A binder to this site on a DUF1877 family protein from Rhodocyclaceae had to solve a mixed chemical problem. The surface offered an exposed strand and patches of nonpolar side chains, but acidic residues lay among and around them, and covering a carboxylate without giving it a polar partner is costly.

Target sequence: MEFMTCIVSADEDEYSDLAASASPLHEWSGIESPGLDTARLAALHSLLTGDPLHVAMDYCEPVCVVEGDNETLILRIDTSLADALVELDEEALETVAAELAATEAFEGNENGEEGVFELLTALAELAQLAESQGQLLFVWIRIVQD

Starting design, a 77-residue minibinder: QKIYIYEENPEKFIEAMKRILERVLKKNGLEEIFNLLKKKDKKEFKGYAAFILNELKVLTRDKKKVEKIYEALKAAQ

A model of the two together, with the target as the first chain:
């Protein structure tokens, strides 16, 4: 059983269309996010806001689920994380990437600090795009059976 | 296939999530986590369910993370 994930920029009223899509990155701006599982997103959130990790369930809110042939979950990323990402300049991205790479959530990361920096930069750029268009960030998770 | 939107019908959304999670967690040897999760109120269930589904690939390989989630669910009772 595998999971396909991406993070996309979309309007609030688009998340049911997003849930129905087999290929969101063809229609919405976004990034593939296999390196940004929930533990890594929670570590990032905690670094940026100071919140404890046990509040991780509060910053990614499930809003839509597709049951059946194409089981899919849509999470809305809280604006507190999106806003924090928008505020990161290049120096902050380097610092946060170094700190994030040292966390337990990134243990075993093959690409090291450079890979974390690239991922964080892509996510921050997506957050900036979303803000500029008055949009939100969503996580799209597809459950792939056998 | 059916689409469930939490704001439109929270009860049906939670029921659909429970069906999916029961199947997925049972297939991956994590039924004990589902048994604790199904006892949570609607709000807590929704938050933990999304977290666990997004983490599932890691949870099947990392017993320390499974234990951390189990203890967190147990402590919240």
């Amino acid at each position: 059983m595998e999971f396909m994930t991406c993070i996309v920029s979309a309007d609030e009223d688009e998340y049911s269309d997003l849930a129905a899509s087999a290929s969101p990155l063809h229609e919405w701006s976004g990034i593939e996010s296999p390196g940004l599982d929930t533990a890594r997103l929670a570590a990032l959130h905690s670094l940026l806001t100071g919140d404890p990790l046990h509040v991780a369930m509060d910053y990614c809110e499930p809003v839509c689920v597709v049951e059946g042939d194409n089981e899919t979950l849509i999470l809305r990323i809280d604006t507190s994380l999106a806003d924090a990402l928008v505020e990161l300049d290049e120096e902050a991205l380097e610092t946060v990437a170094a700190e994030l790479a040292a966390t337990e959530a990134f243990e075993g990361n093959e690409n090291g600090e450079e890979g974390v920096f690239e991922l964080l930069t892509a996510l921050a750029e997506l957050a900036q795009l979303a803000e500029s268009q008055g949009q939100l960030l969503f996580v799209w998770i597809r459950i792939v059976q056998d | 296939q059916k689409i469930y939107i939490y704001e439109e019908n929270p009860e049906k959304f939670i029921e659909a999530m429970k069906r999916i999670l029961e199947r997925v967690l049972k297939k991956n040897g994590l039924e004990e986590i589902f048994n604790l999760l199904k006892k949570k109120d609607k709000k807590e269930f929704k938050g933990y369910a999304a977290f666990i589904l997004n983490e599932l690939k890691v949870l099947t390989r990392d017993k320390k993370k499974v234990e951390k989630i189990y203890e967190a669910l147990k402590a919240a009772q």

The binder's first strand paired with the target strand running from Val63 to Glu67, while its first and third helices covered the neighbouring surface. Every structure and effect described here came from computational prediction rather than measurement. Mutations were made in the binder, each trial building on the current lead, which at first was the starting design.

## Trial 1: positions 4 and 55

Tyr4→Asn + Glu55→Pro was predicted to impair binding. Asn4 preserved the backbone pairing with target Val65 and replaced the ring's contact with target Glu67 by a hydrogen bond. Pro55, in the third helix, lost a hydrogen bond to the backbone of target Ala39. Proline has no amide hydrogen and can strain a helix, but either mutation could have been responsible.

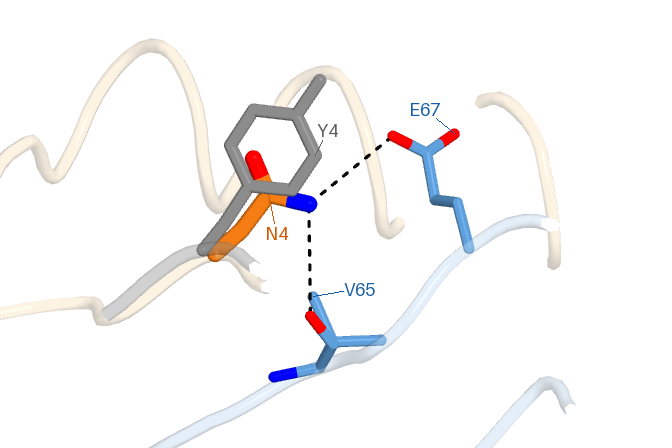
Tyr4→Asn beside target Val65 and Glu67, with the old side chain gray, the new one orange and target residues blue. In every panel, a dashed line is a polar contact in that particular model; the discussion ignores those that don't recur across predictions.

## Trial 2: positions 1, 5 and 64

Gln1→Glu + Ile5→Met + Lys64→Glu left predicted affinity essentially unchanged. Glu1 added a hydrogen bond to target Asn70, and Met5 reached beyond target Tyr15 to Ser16 and Cys64. Binder position 64 had no lasting contact in either form. The loss of a salt bridge between binder Lys68 and target Glu104 may have offset the gains.

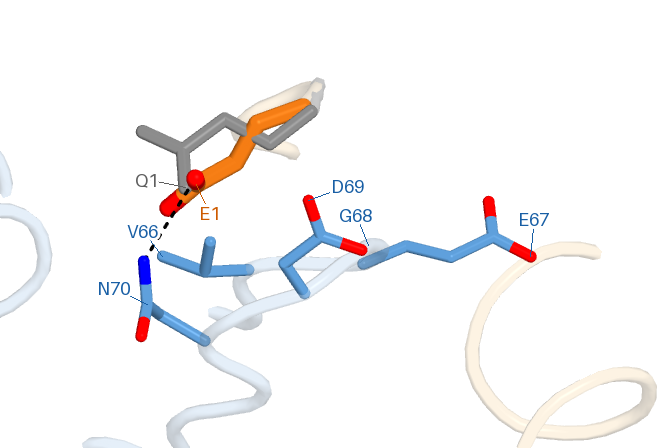
Gln1→Glu near target Val66 and Asn70.

## Trial 3: positions 1, 46 and 55

With Gln1→Ser + Lys46→Arg + Glu55→Gln, predicted affinity increased. The N-terminal residue moved from target Val66 to the Gly68–Asp69 loop. Arg46 kept the salt bridge to target Glu61 and added a hydrogen bond to the backbone of Pro62. Gln55 hydrogen-bonded to target Asp37, where glutamate had placed two negative charges close together. Their separate contributions were unknown, and all three entered the current lead.

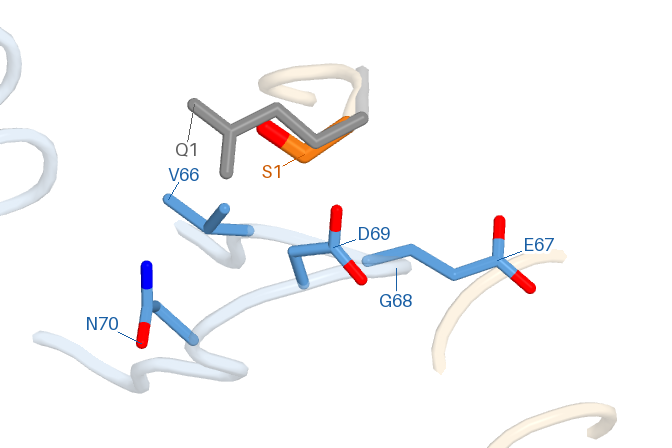
Gln1→Ser near target Val66, Gly68 and Asp69.

## Trial 4: positions 7, 19 and 57

Glu7→Lys + Arg19→His + Lys57→Pro ranked lower. Position 7 exchanged a salt bridge with target Arg76 for one with Glu12. In the first helix, His19 offered target Glu67 only a hydrogen bond in place of arginine's ion pair. Pro57 rested on target Phe3 but may have disturbed the third helix.

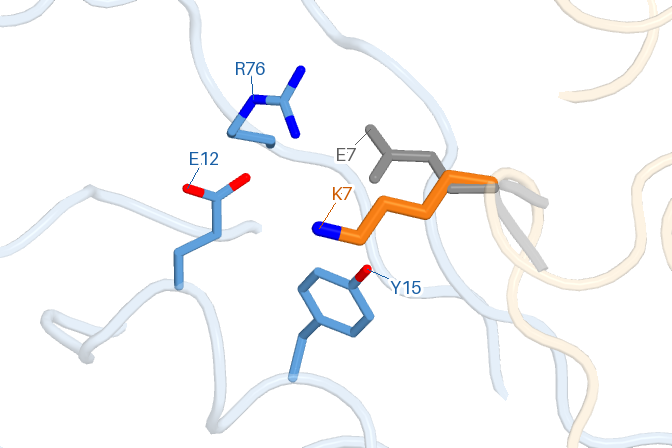
Glu7→Lys with target Glu12, Tyr15 and Arg76.

## Trial 5: positions 50 and 54

The Ala50→Tyr + Asn54→Arg variant was predicted to bind more weakly. Tyr50 found no partner beyond target Pro62, which alanine already touched. Arg54 formed a salt bridge with target Asp58 but left Asp37 and Ile141, and binder Leu53 and Gln55 lost contacts too. The two larger side chains may have unsettled the third helix.

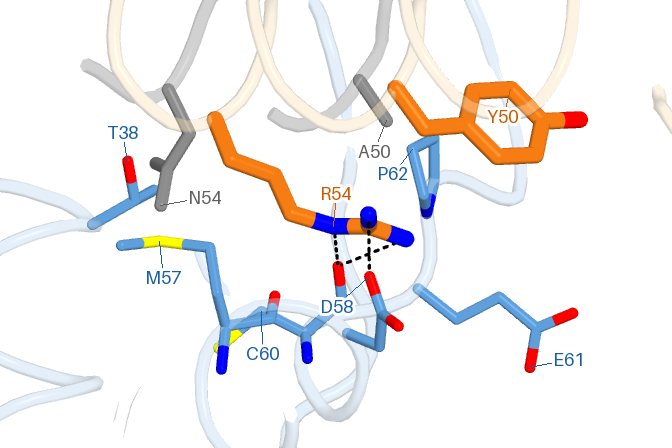
Asn54→Arg + Ala50→Tyr near target Thr38, Asp58 and Pro62, with the old binder laid onto the new pose.

## Trial 6: positions 20 and 50

Predicted affinity decreased with Ile20→Gln + Ala50→Leu. Ile20, in the first helix, had lain against target Glu67 and Glu71, whereas glutamine touched Ile143 instead. Leu50 reached target Leu75, but binder Ser1 and Tyr4 lost side contacts along the paired strand and its loop, perhaps outweighing that gain.

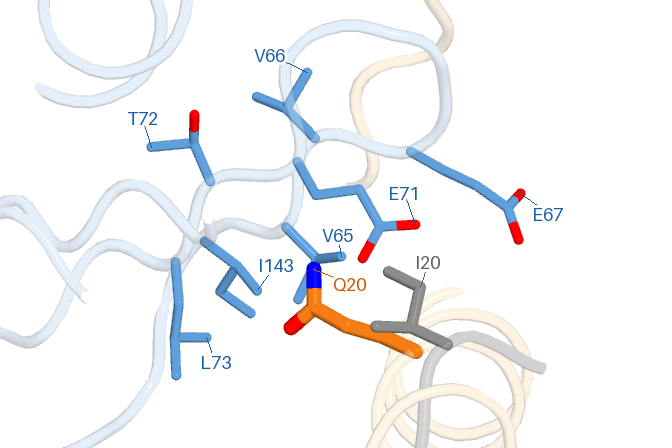
Ile20→Gln with target Glu67, Glu71 and Ile143.

## Trial 7: position 13

Phe13→Trp ranked about level with the current lead. From the first helix, the larger ring still covered target Pro62, Cys64 and Val65, though no longer Val63. The strand surface seemed to tolerate the extra bulk without rewarding it.

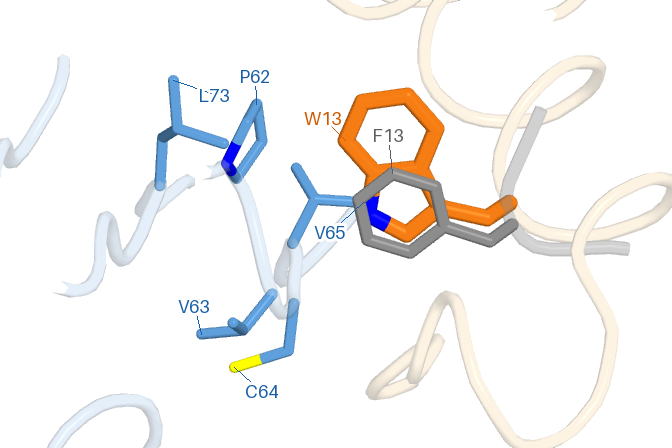
Phe13→Trp over target Pro62 through Val65.

## Trial 8: position 54

Asn54→Gln made little difference to predicted binding. The longer amide kept its contacts with target Asp37, Thr38 and Ile141, and hydrogen-bonded to both the side chain and backbone of Thr38. Either amide appeared to suit this partly polar spot.

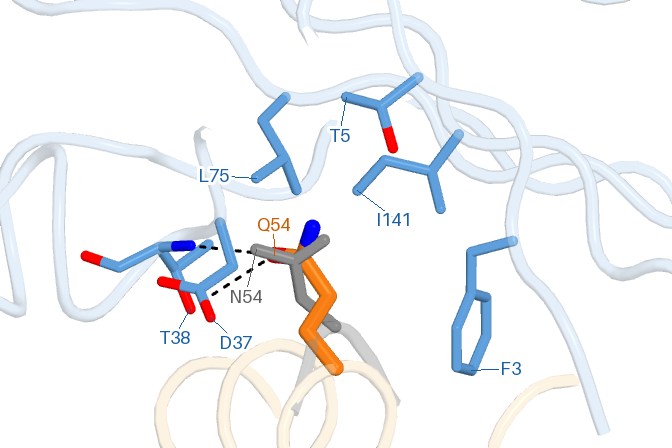
Asn54→Gln among target Asp37, Thr38 and Ile141.

## Trial 9: positions 3, 27 and 55

Ile3→Leu + Lys27→Tyr + Gln55→Arg was predicted to weaken binding. Leu3 met target Cys64 instead of Val66, Tyr27 lost lysine's hydrogen bond to the backbone of target Asp146, and Arg55 left target Asp37 and only grazed Met57. The binder as a whole also shifted, making the cause hard to place.

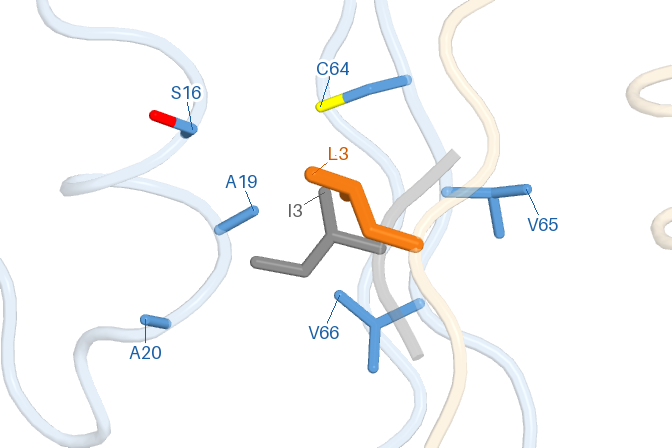
Ile3→Leu near target Cys64 and Val66.

## Trial 10: position 27

Predicted affinity held steady with Lys27→Arg. Arginine gave up the hydrogen bond to target Asp146 and merely brushed Gln145, suggesting that this bond to the target's C-terminus contributed little.

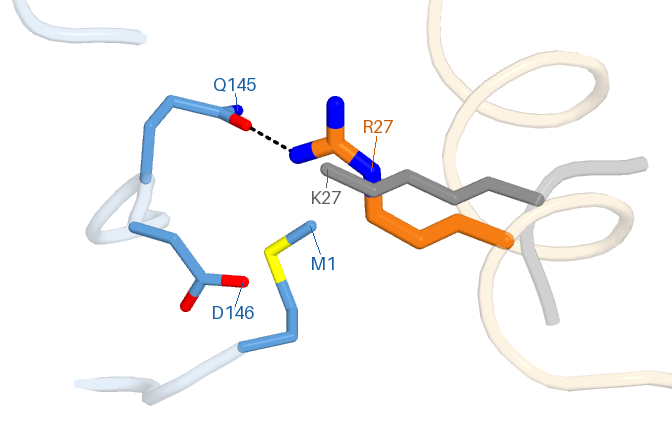
Lys27→Arg near target Gln145 and Asp146.

## Trial 11: positions 53 and 56

The design carrying Leu53→Asn + Leu56→Phe ranked lower. These third-helix leucines had covered a nonpolar patch formed by target Met1, Phe3 and Ile143. Asn53 placed a polar amide against target Leu75 and Ile141, a likely desolvation cost, while Phe56 gained Ile143 but lost Met1.

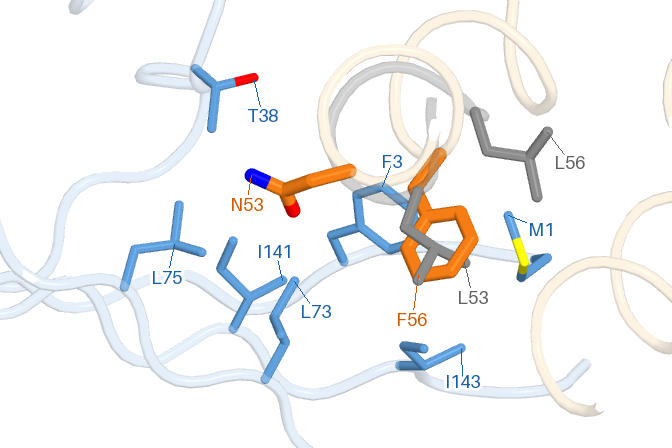
Leu53→Asn + Leu56→Phe near target Met1, Phe3, Leu75, Ile141 and Ile143.

## Trial 12: positions 1, 19 and 51

Ser1→Thr + Arg19→Lys + Phe51→Ile reduced predicted affinity. Thr1 made only glancing contact with the target loop, while Lys19 retained the salt bridge to target Glu67. Ile51 left target Ala39 and Met57 for the charged Asp58, plausibly a poorer match for a hydrocarbon side chain.

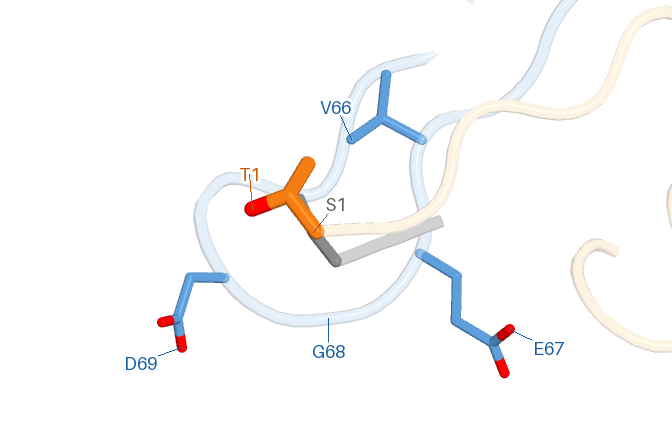
Ser1→Thr beside target Val66 through Asp69.

## Trial 13: position 20

Ile20→Phe was predicted to bind more weakly. The ring reached the nonpolar target residues Val65, Leu73 and Ile143 but, like glutamine earlier, abandoned Glu67 and Glu71. Binder Ser1 again lost its close fit against target Gly68 and Asp69. Isoleucine's shape may have seated the first helix better than either replacement.

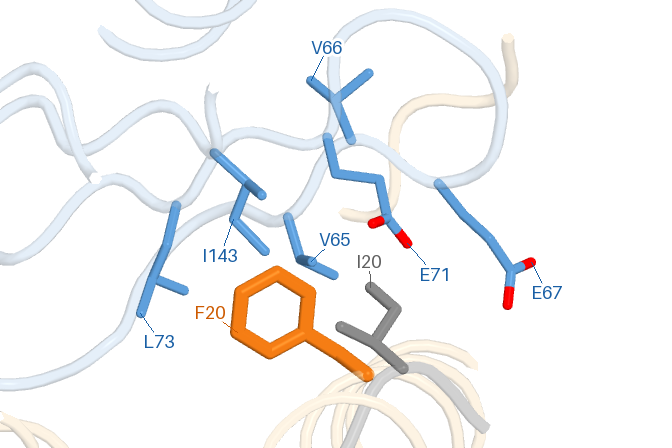
Ile20→Phe with target Val65, Glu67, Glu71, Leu73 and Ile143.

## Trial 14: positions 2, 16 and 51

Predicted affinity fell with Lys2→Glu + Ala16→Glu + Phe51→Gln. Glu2 maintained the backbone pairing, but both new carboxylates lay close to target Glu67, where repulsion was likely. Gln51 still touched target Met57 and made a backbone hydrogen bond to Thr38, but lost Ala39.

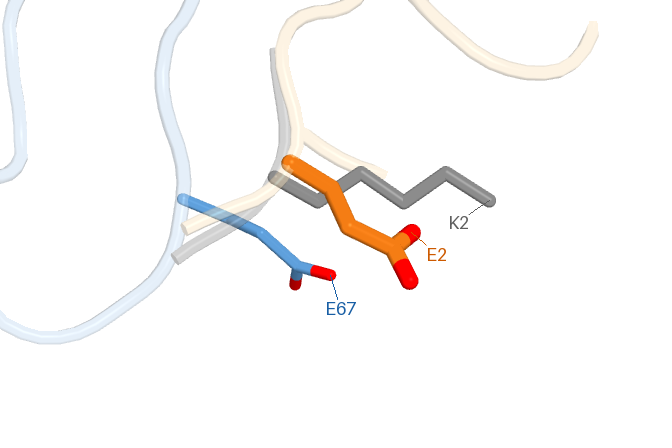
Lys2→Glu next to target Glu67.

## Trial 15: positions 5 and 47

Ile5→Ser + Gly47→Ile was predicted to bind more tightly. On the binder's strand, Ser5 supplied a hydrogen bond to target Tyr15. In the third helix, Ile47 lay against target Met57 and Asp58, where glycine had made no lasting contact, and binder Tyr48 joined it on Met57. Either the polar pairing or the added burial could have driven the gain, and both mutations were carried forward.

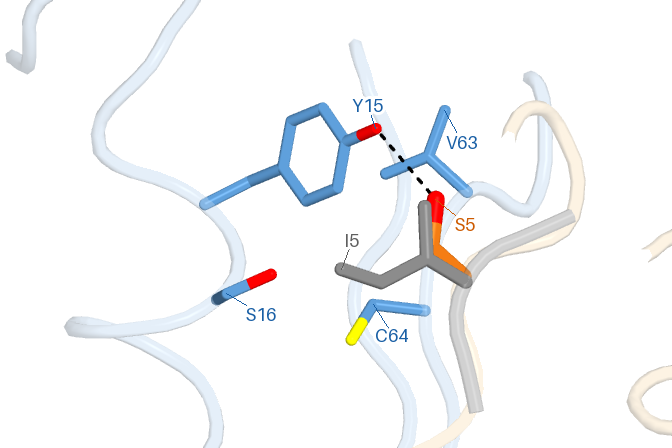
Ile5→Ser near target Tyr15 and Ser16.

## Trial 16: position 46

Arg46→Asn lowered predicted affinity. The short, neutral side chain still touched target Pro62 but lost both the hydrogen bond to its backbone and the salt bridge to Glu61. This single mutation suggested that reach and positive charge mattered here.

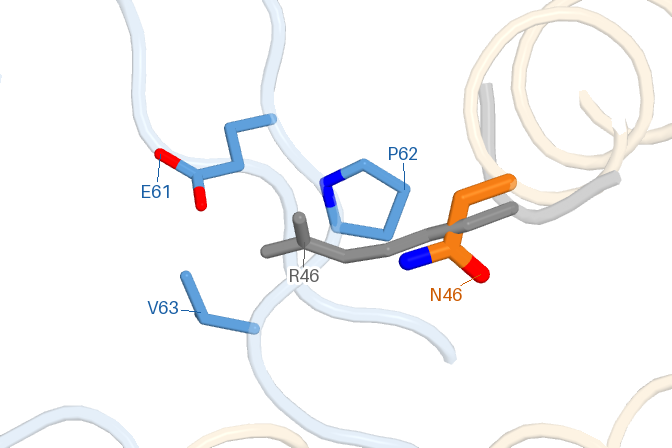
Arg46→Asn with target Glu61 and Pro62.

## Trial 17: position 72

Ala72→Met was predicted to improve binding. Alanine, in the fourth helix, had made no persistent contact, whereas the long, flexible methionine reached target Met57. It probably extended the nonpolar cover provided by binder Ile47, Tyr48 and Phe51. This design became the current lead.

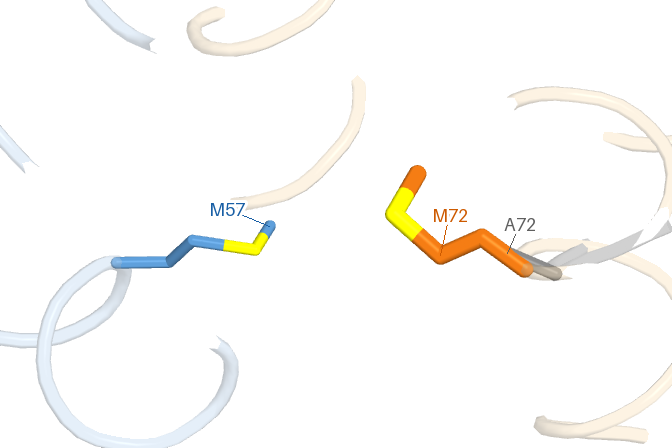
Ala72→Met near target Met57.

## Trial 18: position 51

Phe51→Leu ranked below the current lead. Leucine stayed against target Thr38 and Met57 but lost Ala39 and the backbone hydrogen bond to Thr38. Binder Ile47 and Tyr48 also came away from Met57. All three replacements tried here lost Ala39, suggesting that the aromatic ring spanned this surface best.

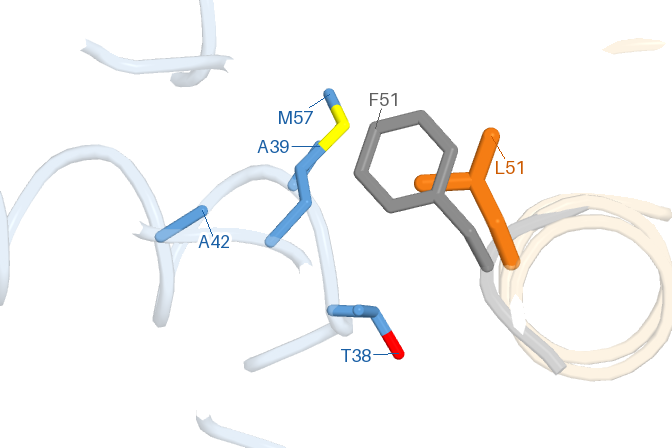
Phe51→Leu with target Thr38, Ala39 and Met57.

## Trial 19: positions 13, 17 and 53

Phe13→Tyr + Met17→Phe + Leu53→Glu was predicted to impair binding. In the first helix, Tyr13 lost target Val63 and Phe17 lost Val65. Glu53 left target Ile143 and put a carboxylate against Phe3 and Asp37, an unpromising mix of nonpolar surface and like charge. No one mutation could be singled out.

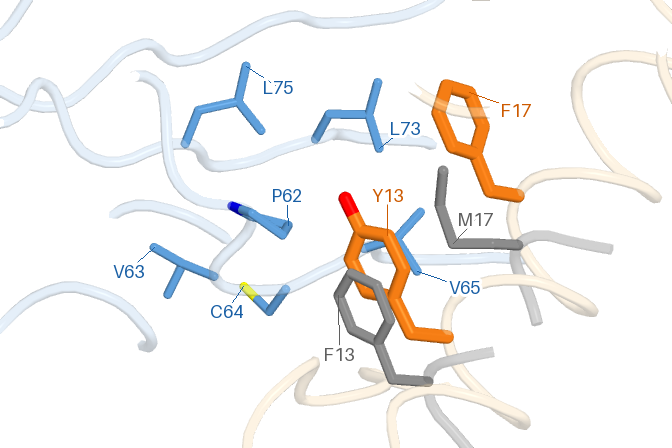
Phe13→Tyr + Met17→Phe near target Val63, Val65 and Leu73.

## What the target wanted

The best design came from trial 17 and carried Gln1→Ser + Ile5→Ser + Lys46→Arg + Gly47→Ile + Glu55→Gln + Ala72→Met. It ranked far higher than the start, and its interface was predicted with confidence.

Final design: SKIYSYEENPEKFIEAMKRILERVLKKNGLEEIFNLLKKKDKKEFRIYAAFILNQLKVLTRDKKKVEKIYEMLKAAQ

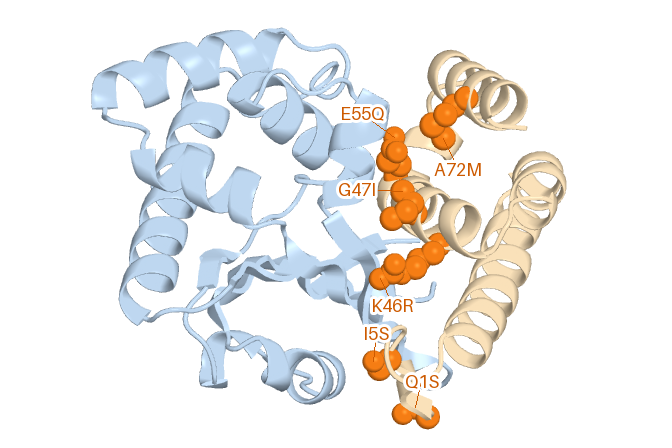
The whole final complex, with the target pale blue, the binder pale orange and side chains that differ from the start as orange spheres.

The predictions favored a binder whose positions 2, 4 and 6 paired through the backbone with target Glu67, Val65 and Val63. Binder Phe13 (or tryptophan), Met17 and Ile20 covered that strand, while Leu53 and Leu56 met the nonpolar patch around target Phe3. Target Met57 was best served by a cluster of largely nonpolar side chains, binder Ile47, Tyr48, Phe51 and Met72, with single mutations supporting the last two.

Among polar contacts, the predictions favored a long cation at binder position 46 for target Glu61, and accepted either amide at 54 for target Thr38. Binder Arg19 and Arg23 paired with target Glu67 and Glu71. Ser1, Ser5 and Gln55 belonged to improved designs, although their individual value was never isolated.

The clearest things to avoid, by prediction, were phenylalanine at binder position 20, asparagine at 46 and leucine at 51. Combined mutations argued more tentatively against acids near target Glu67, polar residues at binder position 53, bulk at 50 and proline in the third helix.